Nanobody edits against a CENP-V/GFA domain-containing protein

The target is a bacterial CENP-V/GFA domain-containing protein, possibly a single domain of it: MKIEGGCYCGDVRYESTGEPTAAIQCHCRECQYITGGNPNAIMIVPADGFRFTKGEPKAFARSDLERPVTRLFCPTCGTAIGTRTPNRPDSFIIKIGTLDDPSIYKPQAAIFTIDRQPFHHIPDGLPQFERRAG

The starting nanobody, numbered sequentially rather than by an antibody scheme, is: QLQLVESGGGLVQAGGSMRLSCAASGFDHFFTMGWHRQAPGKQRELVAKINFPNVIYDDSVKGRFTISRDNTKNTVYLQMNSLKVEDTAVYYCAASILVDWGLDTYWGQGTQVTVSS

The two are predicted to dock like this:
């Protein structure tokens, strides 16, 4: 499966090949900061199939944490593109708003619902987990 | 501590039916559950998978095999109808949990299914 996307201004572009591992709606507080208050809609893809095809994103990781995730964003327009995690170097986490076709996103679970705000929507029938799935 | 226990395999005549079961323990929920098979001299291949909301079948078994799941028992079933000699294989239960933004997949020991002509 080939997926393409990029930032709002077009300076940073990517592609992903391979089968997506999962599609998730995350309600954690950290995700709320990243999205501006909504749950984070993400797709997990194989890192070895993911590459930037134009431009270079800027990286941020909290220096006060032992094993911080690395957040990648466009240095020009600020669009959050994706995340790398040290615990899963074989995964890349795409923010679905950067997809050229966001309609391919079909959530499979809502996670960290312990942090859910009253205005967050969880589709009927979607499996919910207070923390991580499983 | 996580365990997957298959049951239901054995010998069956072509055209017959068989039901496999796989009981999972050690976690409350699995993200995906499914069946793979490995015929002699071949690589292990997907047979059927429940990956909510999707159910996926290999083309060779569509219309003949049905996968189902009982979440209250953490059990997955494979109903196999109209069996063919080429369905002969070791059938493995697989289940996955999502850990740290990746899937950890666990396998059963396998159960032999032999289809005789």
């Amino acid at each position: 499966m080939k997926i393409e996307g990029g930032c709002y201004c077009g300076d940073v572009r990517y592609e992903s090949t391979g089968e997506p591992t999962a599609a998730i709606q995350c309600h954690c507080r950290e995700c709320q900061y990243i999205t501006g208050g909504n749950p984070n809609a993400i797709m997990i893809v194989p890192a070895d199939g993911f590459r930037f095809t134009k431009g270079e994103p800027k990286a941020f990781a909290r220096s006060d944490l032992e094993r911080p995730v690395t957040r990648l964003f466009c240095p020009t327009c600020g669009t959050a593109i994706g995340t790398r995690t040290p615990n899963r170097p074989d995964s890349f986490i795409i923010k679905i708003g950067t997809l050229d076709d966001p309609s391919i996103y079909k959530p499979q679970a809502a996670i960290f619902t312990i942090d859910r705000q009253p205005f967050h929507h969880i589709p009927d029938g979607l499996p919910q987990f207070e923390r991580r799935a499983g | 501590q996580l365990q997957l226990v298959e049951s239901g395999g054995g010998l069956v005549q072509a055209g017959g039916s068989m039901r496999l079961s796989c009981a999972a323990s050690g976690f409350d929920h699995f993200f995906t559950m499914g069946w793979h098979r490995q015929a002699p001299g071949k690589q292990r291949e997907l047979v059927a998978k429940i990956n909510f909301p999707n159910v996926i079948y290999d083309d060779s078994v569509k219309g003949r095999f049905t996968i189902s799941r009982d979440n209250t028992k953490n059990t997955v079933y494979l109903q196999m109808n109209s069996l063919k000699v080429e369905d002969t294989a070791v059938y493995y239960c697989a289940a996955s949990i999502l850990v740290d933004w990746g899937l950890d997949t666990y396998w059963g020991q396998g159960t032999q299914v032999t289809v005789s002509s």

All structures and effects on binding described here are inferred by computation, and none has been measured.

What does D28T do in the binder's CDR1? Predicted binding is essentially unchanged. The edit trades a negative charge for a small, neutral side chain, but neither version settles into a reliable position on the target, so there are no contacts to compare. The starting design remains the incumbent, the best so far and the base for the next step.

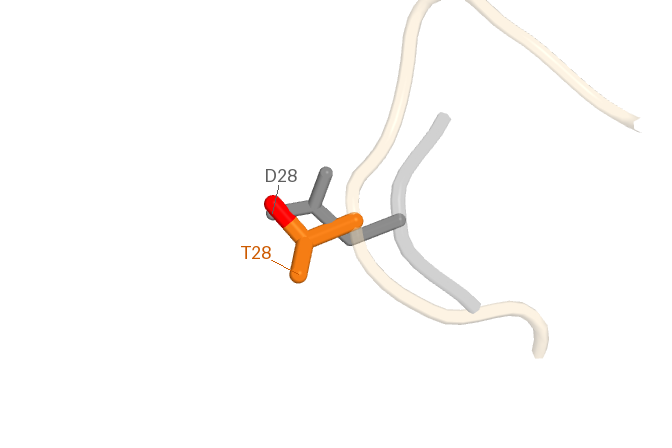
D28T is shown with the old side chain in gray and the new one in orange; target residues, blue in close-ups, are too distant to appear here. Each close-up shows one of several predicted models, with close polar atoms joined by dashes; the text counts only contacts that most of the models share.

How does F31P/G102Q, in CDR1 and CDR3, compare? It underperforms in silico and is dropped. Adding proline and removing glycine both restrict a loop's backbone, but with the binder's placement still uncertain, neither edit can be singled out.

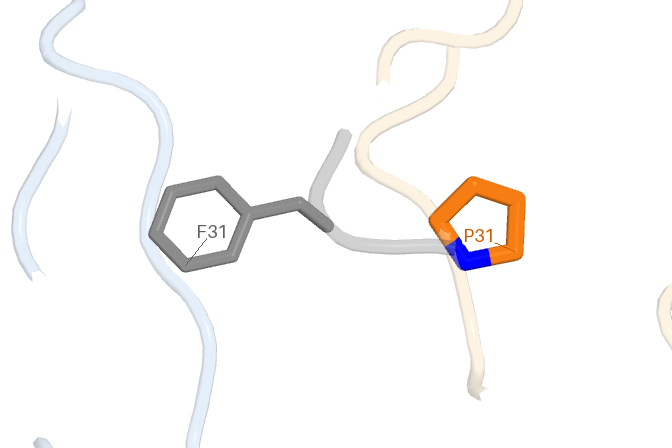
F31P is shown with the two binders superimposed and no target residue near enough to draw.

What about F31K on its own? Predicted binding is reduced, and the incumbent keeps F31. A flexible, positively charged side chain may be a poor substitute for a nonpolar ring, though no dependable contacts are available to support that reading.

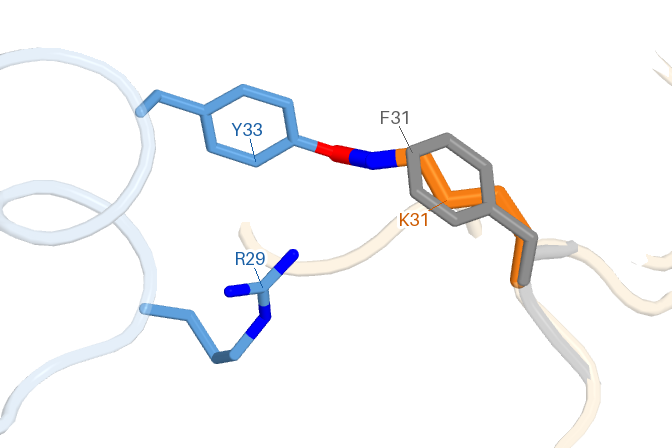
F31K appears on superimposed binders beside target R29 and Y33.

What follows from P53L/L98V, in CDR2 and CDR3? The modelled interaction gets weaker, so neither edit is kept. One frees a backbone constrained by proline and the other shortens a hydrophobic side chain, but the complexes are too uncertain to show which matters.

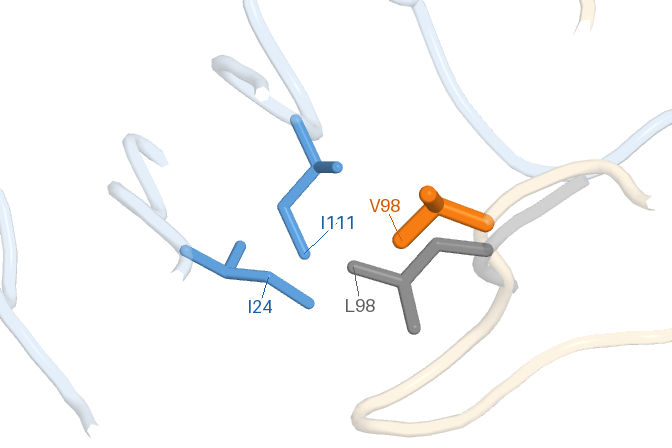
L98V appears on superimposed binders with target I24 and I111.

How does F52Y in CDR2 fare? It outperforms the starting design in silico by a wide margin and becomes the incumbent. The binder now adopts a credible pose, in which Y52 only grazes target K106 and Q108. The added hydroxyl may suit these polar neighbors better than a bare ring does, but such light contact does not explain so large a gain.

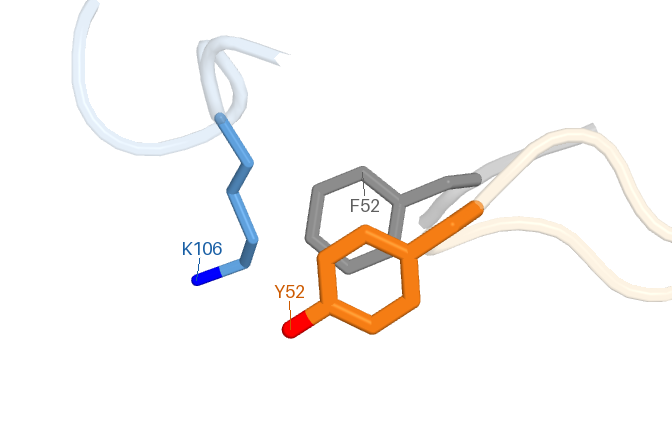
F52Y is drawn beside target K106, with the old binder laid onto the new pose.

With Y52 in place, what does F31P do? It is predicted to be severely damaging and is discarded. In the incumbent, F31 rests against target A22, I24, Q108 and A133, whereas the proline variant cannot be placed reliably. Proline probably leaves this largely nonpolar patch uncovered and may also distort CDR1.

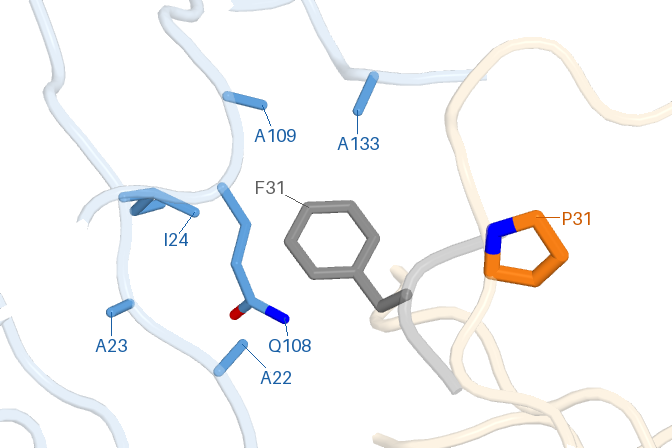
F31P is overlaid on the earlier pose near target A22, I24, Q108 and A133.

What is the effect of W101D in CDR3? Predicted binding is sharply reduced, and the incumbent stands. Binder W101 nestles among target I24, I42, I44, T85, I93 and I111 and forms a backbone hydrogen bond with S91. With aspartate, no convincing pose remains, plausibly because a short, charged group neither fills this isoleucine-rich pocket nor sheds its water easily.

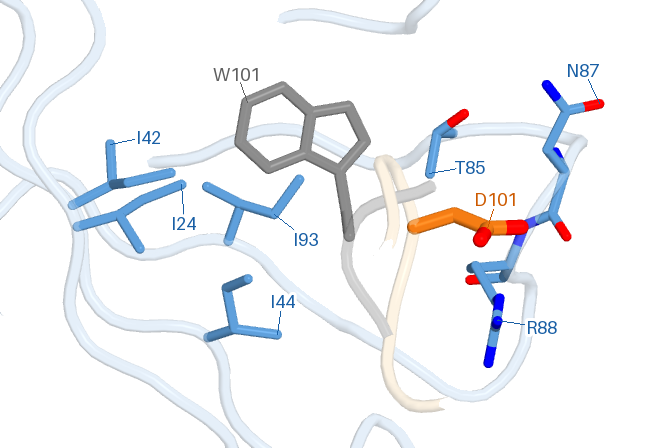
W101D is overlaid on the earlier pose among target I24, I42, I44, T85 and I93.

How do these two positions respond to F31L/W101F? The pair is predicted to be tolerated, with no clear gain, and is not carried forward. Binder L31 keeps target A22 and Q108 but loses I24 and A133, while F101 retains all of the tryptophan's contacts except T85. Elsewhere, binder H29 picks up target P127 and binder D28 leaves target F129. Somewhat smaller side chains seem adequate here when they stay hydrophobic.

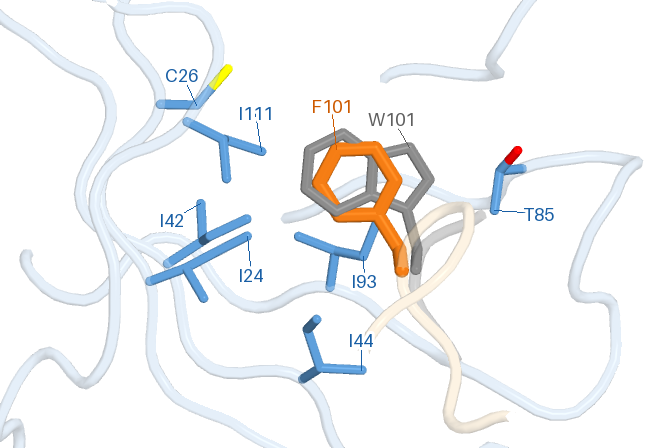
W101F is shown among target I24, C26, I42, I44, T85, I93 and I111.

And what about F31N? The modelled interaction gets much weaker, so F31 stays. The ring's packing against target A22, I24, Q108 and A133 gives way to an uncertain placement of the whole binder. Asparagine is close to leucine in size, which suggests that its polarity is the problem.

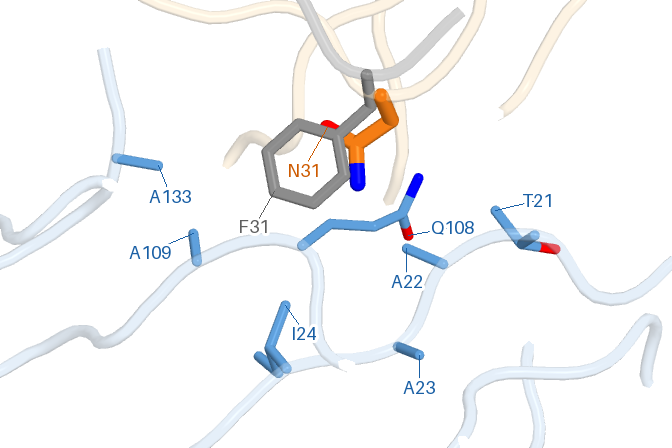
F31N is overlaid on the earlier pose near target A22, I24, Q108 and A133.

What happens with F27T/D100W, in CDR1 and CDR3? This step is predicted to destabilize the complex greatly and is rejected. In the incumbent, F27 lies against target G134, and D100 touches target N87 while forming a salt bridge with R132. The variant has no trustworthy pose. Replacing a charge partner with a bulky ring is a likely cost, but the loss of F27 may contribute too.

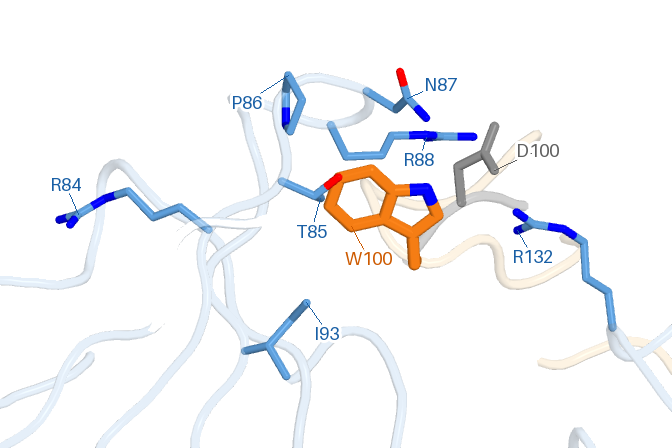
D100W is overlaid on the earlier pose near target residues including N87, R88 and R132.

How does N54Y/I56R in CDR2 compare? Predicted binding is improved, and both edits join the incumbent. Binder N54 only brushes target M1, E19 and P20, whereas the larger Y54 packs against them. Binder I56 leans on target E19, but R56 finds no lasting partner in this model. The tyrosine's broader surface is the more visible explanation, although the two edits are not tested apart.

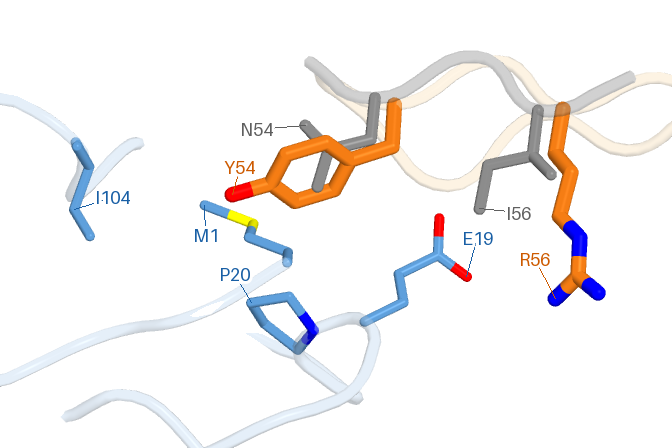
N54Y/I56R is shown with target M1, E19, P20 and I104.

What does P53L do by itself? It badly underperforms the incumbent in silico and is set aside. Binder L53 keeps the proline's contact with target K106 and adds A23, while binder H29 reaches target P127 and binder R56 pairs with target E19. However, binder N51 loses its hydrogen bonds to target Q108 and to the backbone of P20 and T21. Proline probably holds CDR2 in the shape those bonds require, and the added contacts apparently cannot make up for them.

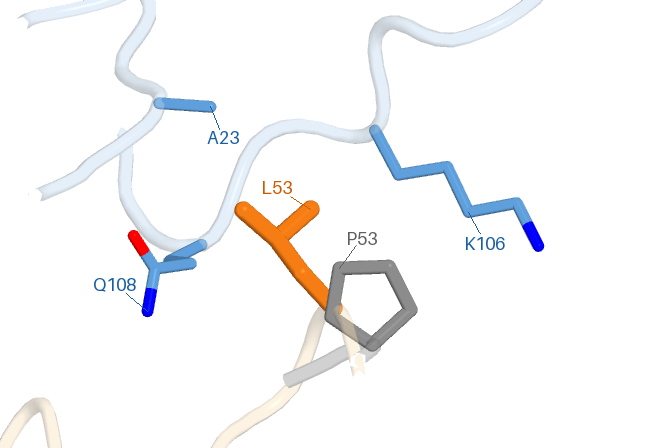
P53L is shown beside target A23, K106 and Q108.

What comes of V99L/L103F in CDR3? The pair is predicted to be highly damaging, leaving the incumbent as it is. Binder V99 makes a backbone hydrogen bond with target R88, and binder L103 sits against target T21. With both enlarged, the binder no longer has a well-defined position. Crowding is a possible cause, but neither edit can be blamed alone.

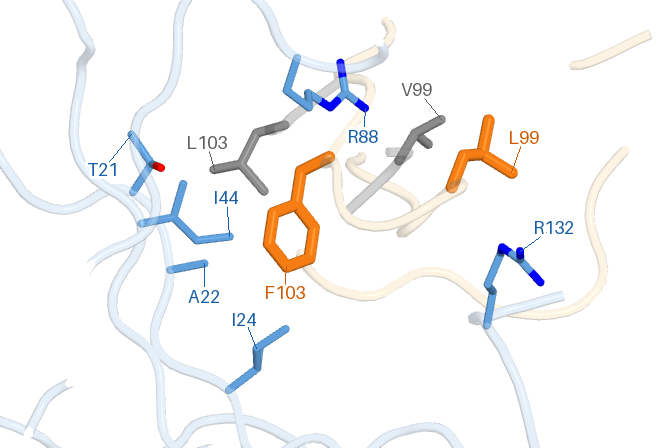
V99L/L103F is shown with target T21, A22, I24, I44, R88 and R132.

Back in CDR1, what does H29F do? It is predicted to stabilize the complex and is carried forward. Binder H29 contacts only target F129, while F29 spreads across Q108, P127 and F129. A less polar ring plausibly suits the proline and phenylalanine surfaces there. A salt bridge also forms between binder R56 and target E19, so part of the gain may arise away from the edit.

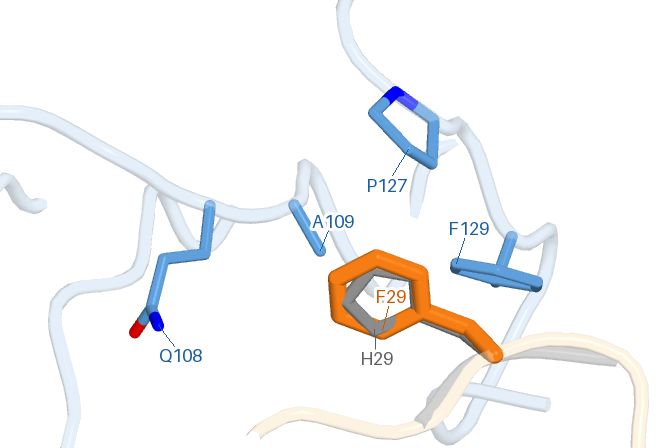
H29F is shown with target Q108, A109, P127 and F129.

How does W101D/D104W, an exchange within CDR3, fare? Predicted binding is greatly reduced, and the exchange is not kept. It removes binder W101 from the target's isoleucine pocket and takes away the salt bridge between binder D104 and target R88, leaving no reliable pose. The loop's composition is the same, so the location of each group appears to be what counts. Since W101D is already very costly alone in the predictions, the share due to D104W is unknown.

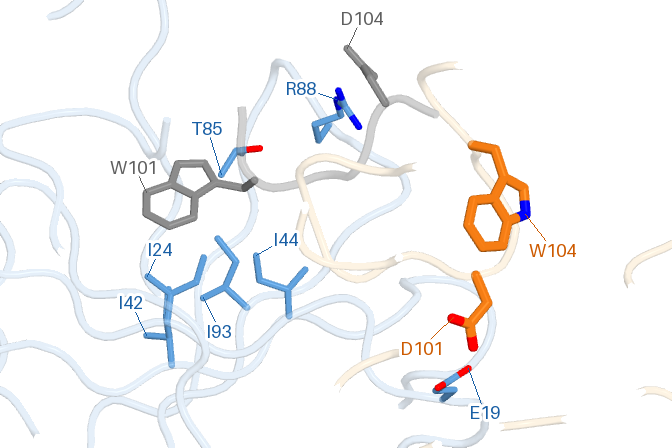
W101D/D104W is overlaid on the earlier pose with target E19, I24, I42, I44, T85, R88 and I93.

What is the effect of Y52Q in CDR2? The modelled interaction gets weaker, and the incumbent keeps Y52. By this step, that tyrosine lies against target K106 and makes a backbone hydrogen bond with Q108. Glutamine preserves the bond but loses the packing. Binder Y54 also leaves target M1, E19 and P20 for a hydrogen bond to the backbone of target I104. Since phenylalanine also fares worse than tyrosine, both ring and hydroxyl may matter, perhaps by positioning CDR2.

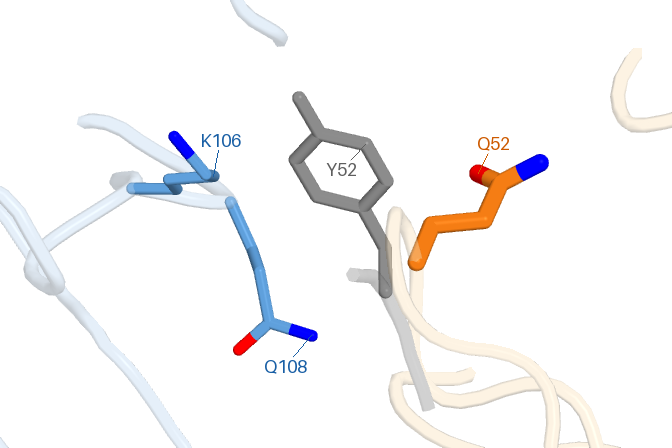
Y52Q is shown beside target K106 and Q108.

The best design in the series carries H29F/F52Y/N54Y/I56R. It far outperforms the start in silico, and its interface is predicted with moderate confidence. Its sequence is: QLQLVESGGGLVQAGGSMRLSCAASGFDFFFTMGWHRQAPGKQRELVAKINYPYVRYDDSVKGRFTISRDNTKNTVYLQMNSLKVEDTAVYYCAASILVDWGLDTYWGQGTQVTVSS

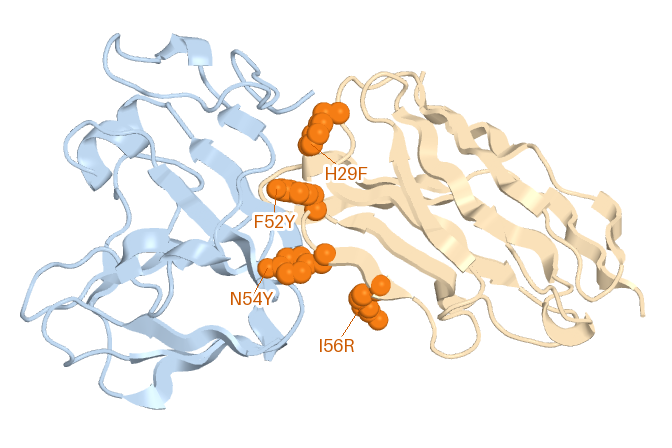
The whole complex shows the target in pale blue and the binder in pale orange, with the H29F/F52Y/N54Y/I56R side chains as orange spheres.

Against this target, the predictions favor hydrophobic anchors surrounded by well-placed polar contacts. Binder position 101 suits an aromatic ring for the isoleucine pocket, and position 31 a sizeable nonpolar side chain for the patch around target A22. W101 and F31 serve, with F101 and L31 tolerated together. Phenylalanine is favored at binder position 29, against target P127 and F129.

In CDR2, the models favor Y52, the largest gain from a single edit, and P53, which appears to support the hydrogen bonds of binder N51. Y54 and R56 are predicted to be advantageous as a pair. Complementary charges complete the modelled interface: binder K49 and R56 meet target E19, while binder D100 and D104 meet target R132 and R88 respectively.

The predictions argue against lysine, asparagine or proline at binder position 31, aspartate at 101, glutamine at 52 and leucine at 53. On the weaker evidence of paired edits, they also discourage enlarging positions 99 and 103 together or replacing either of those CDR3 aspartates with tryptophan.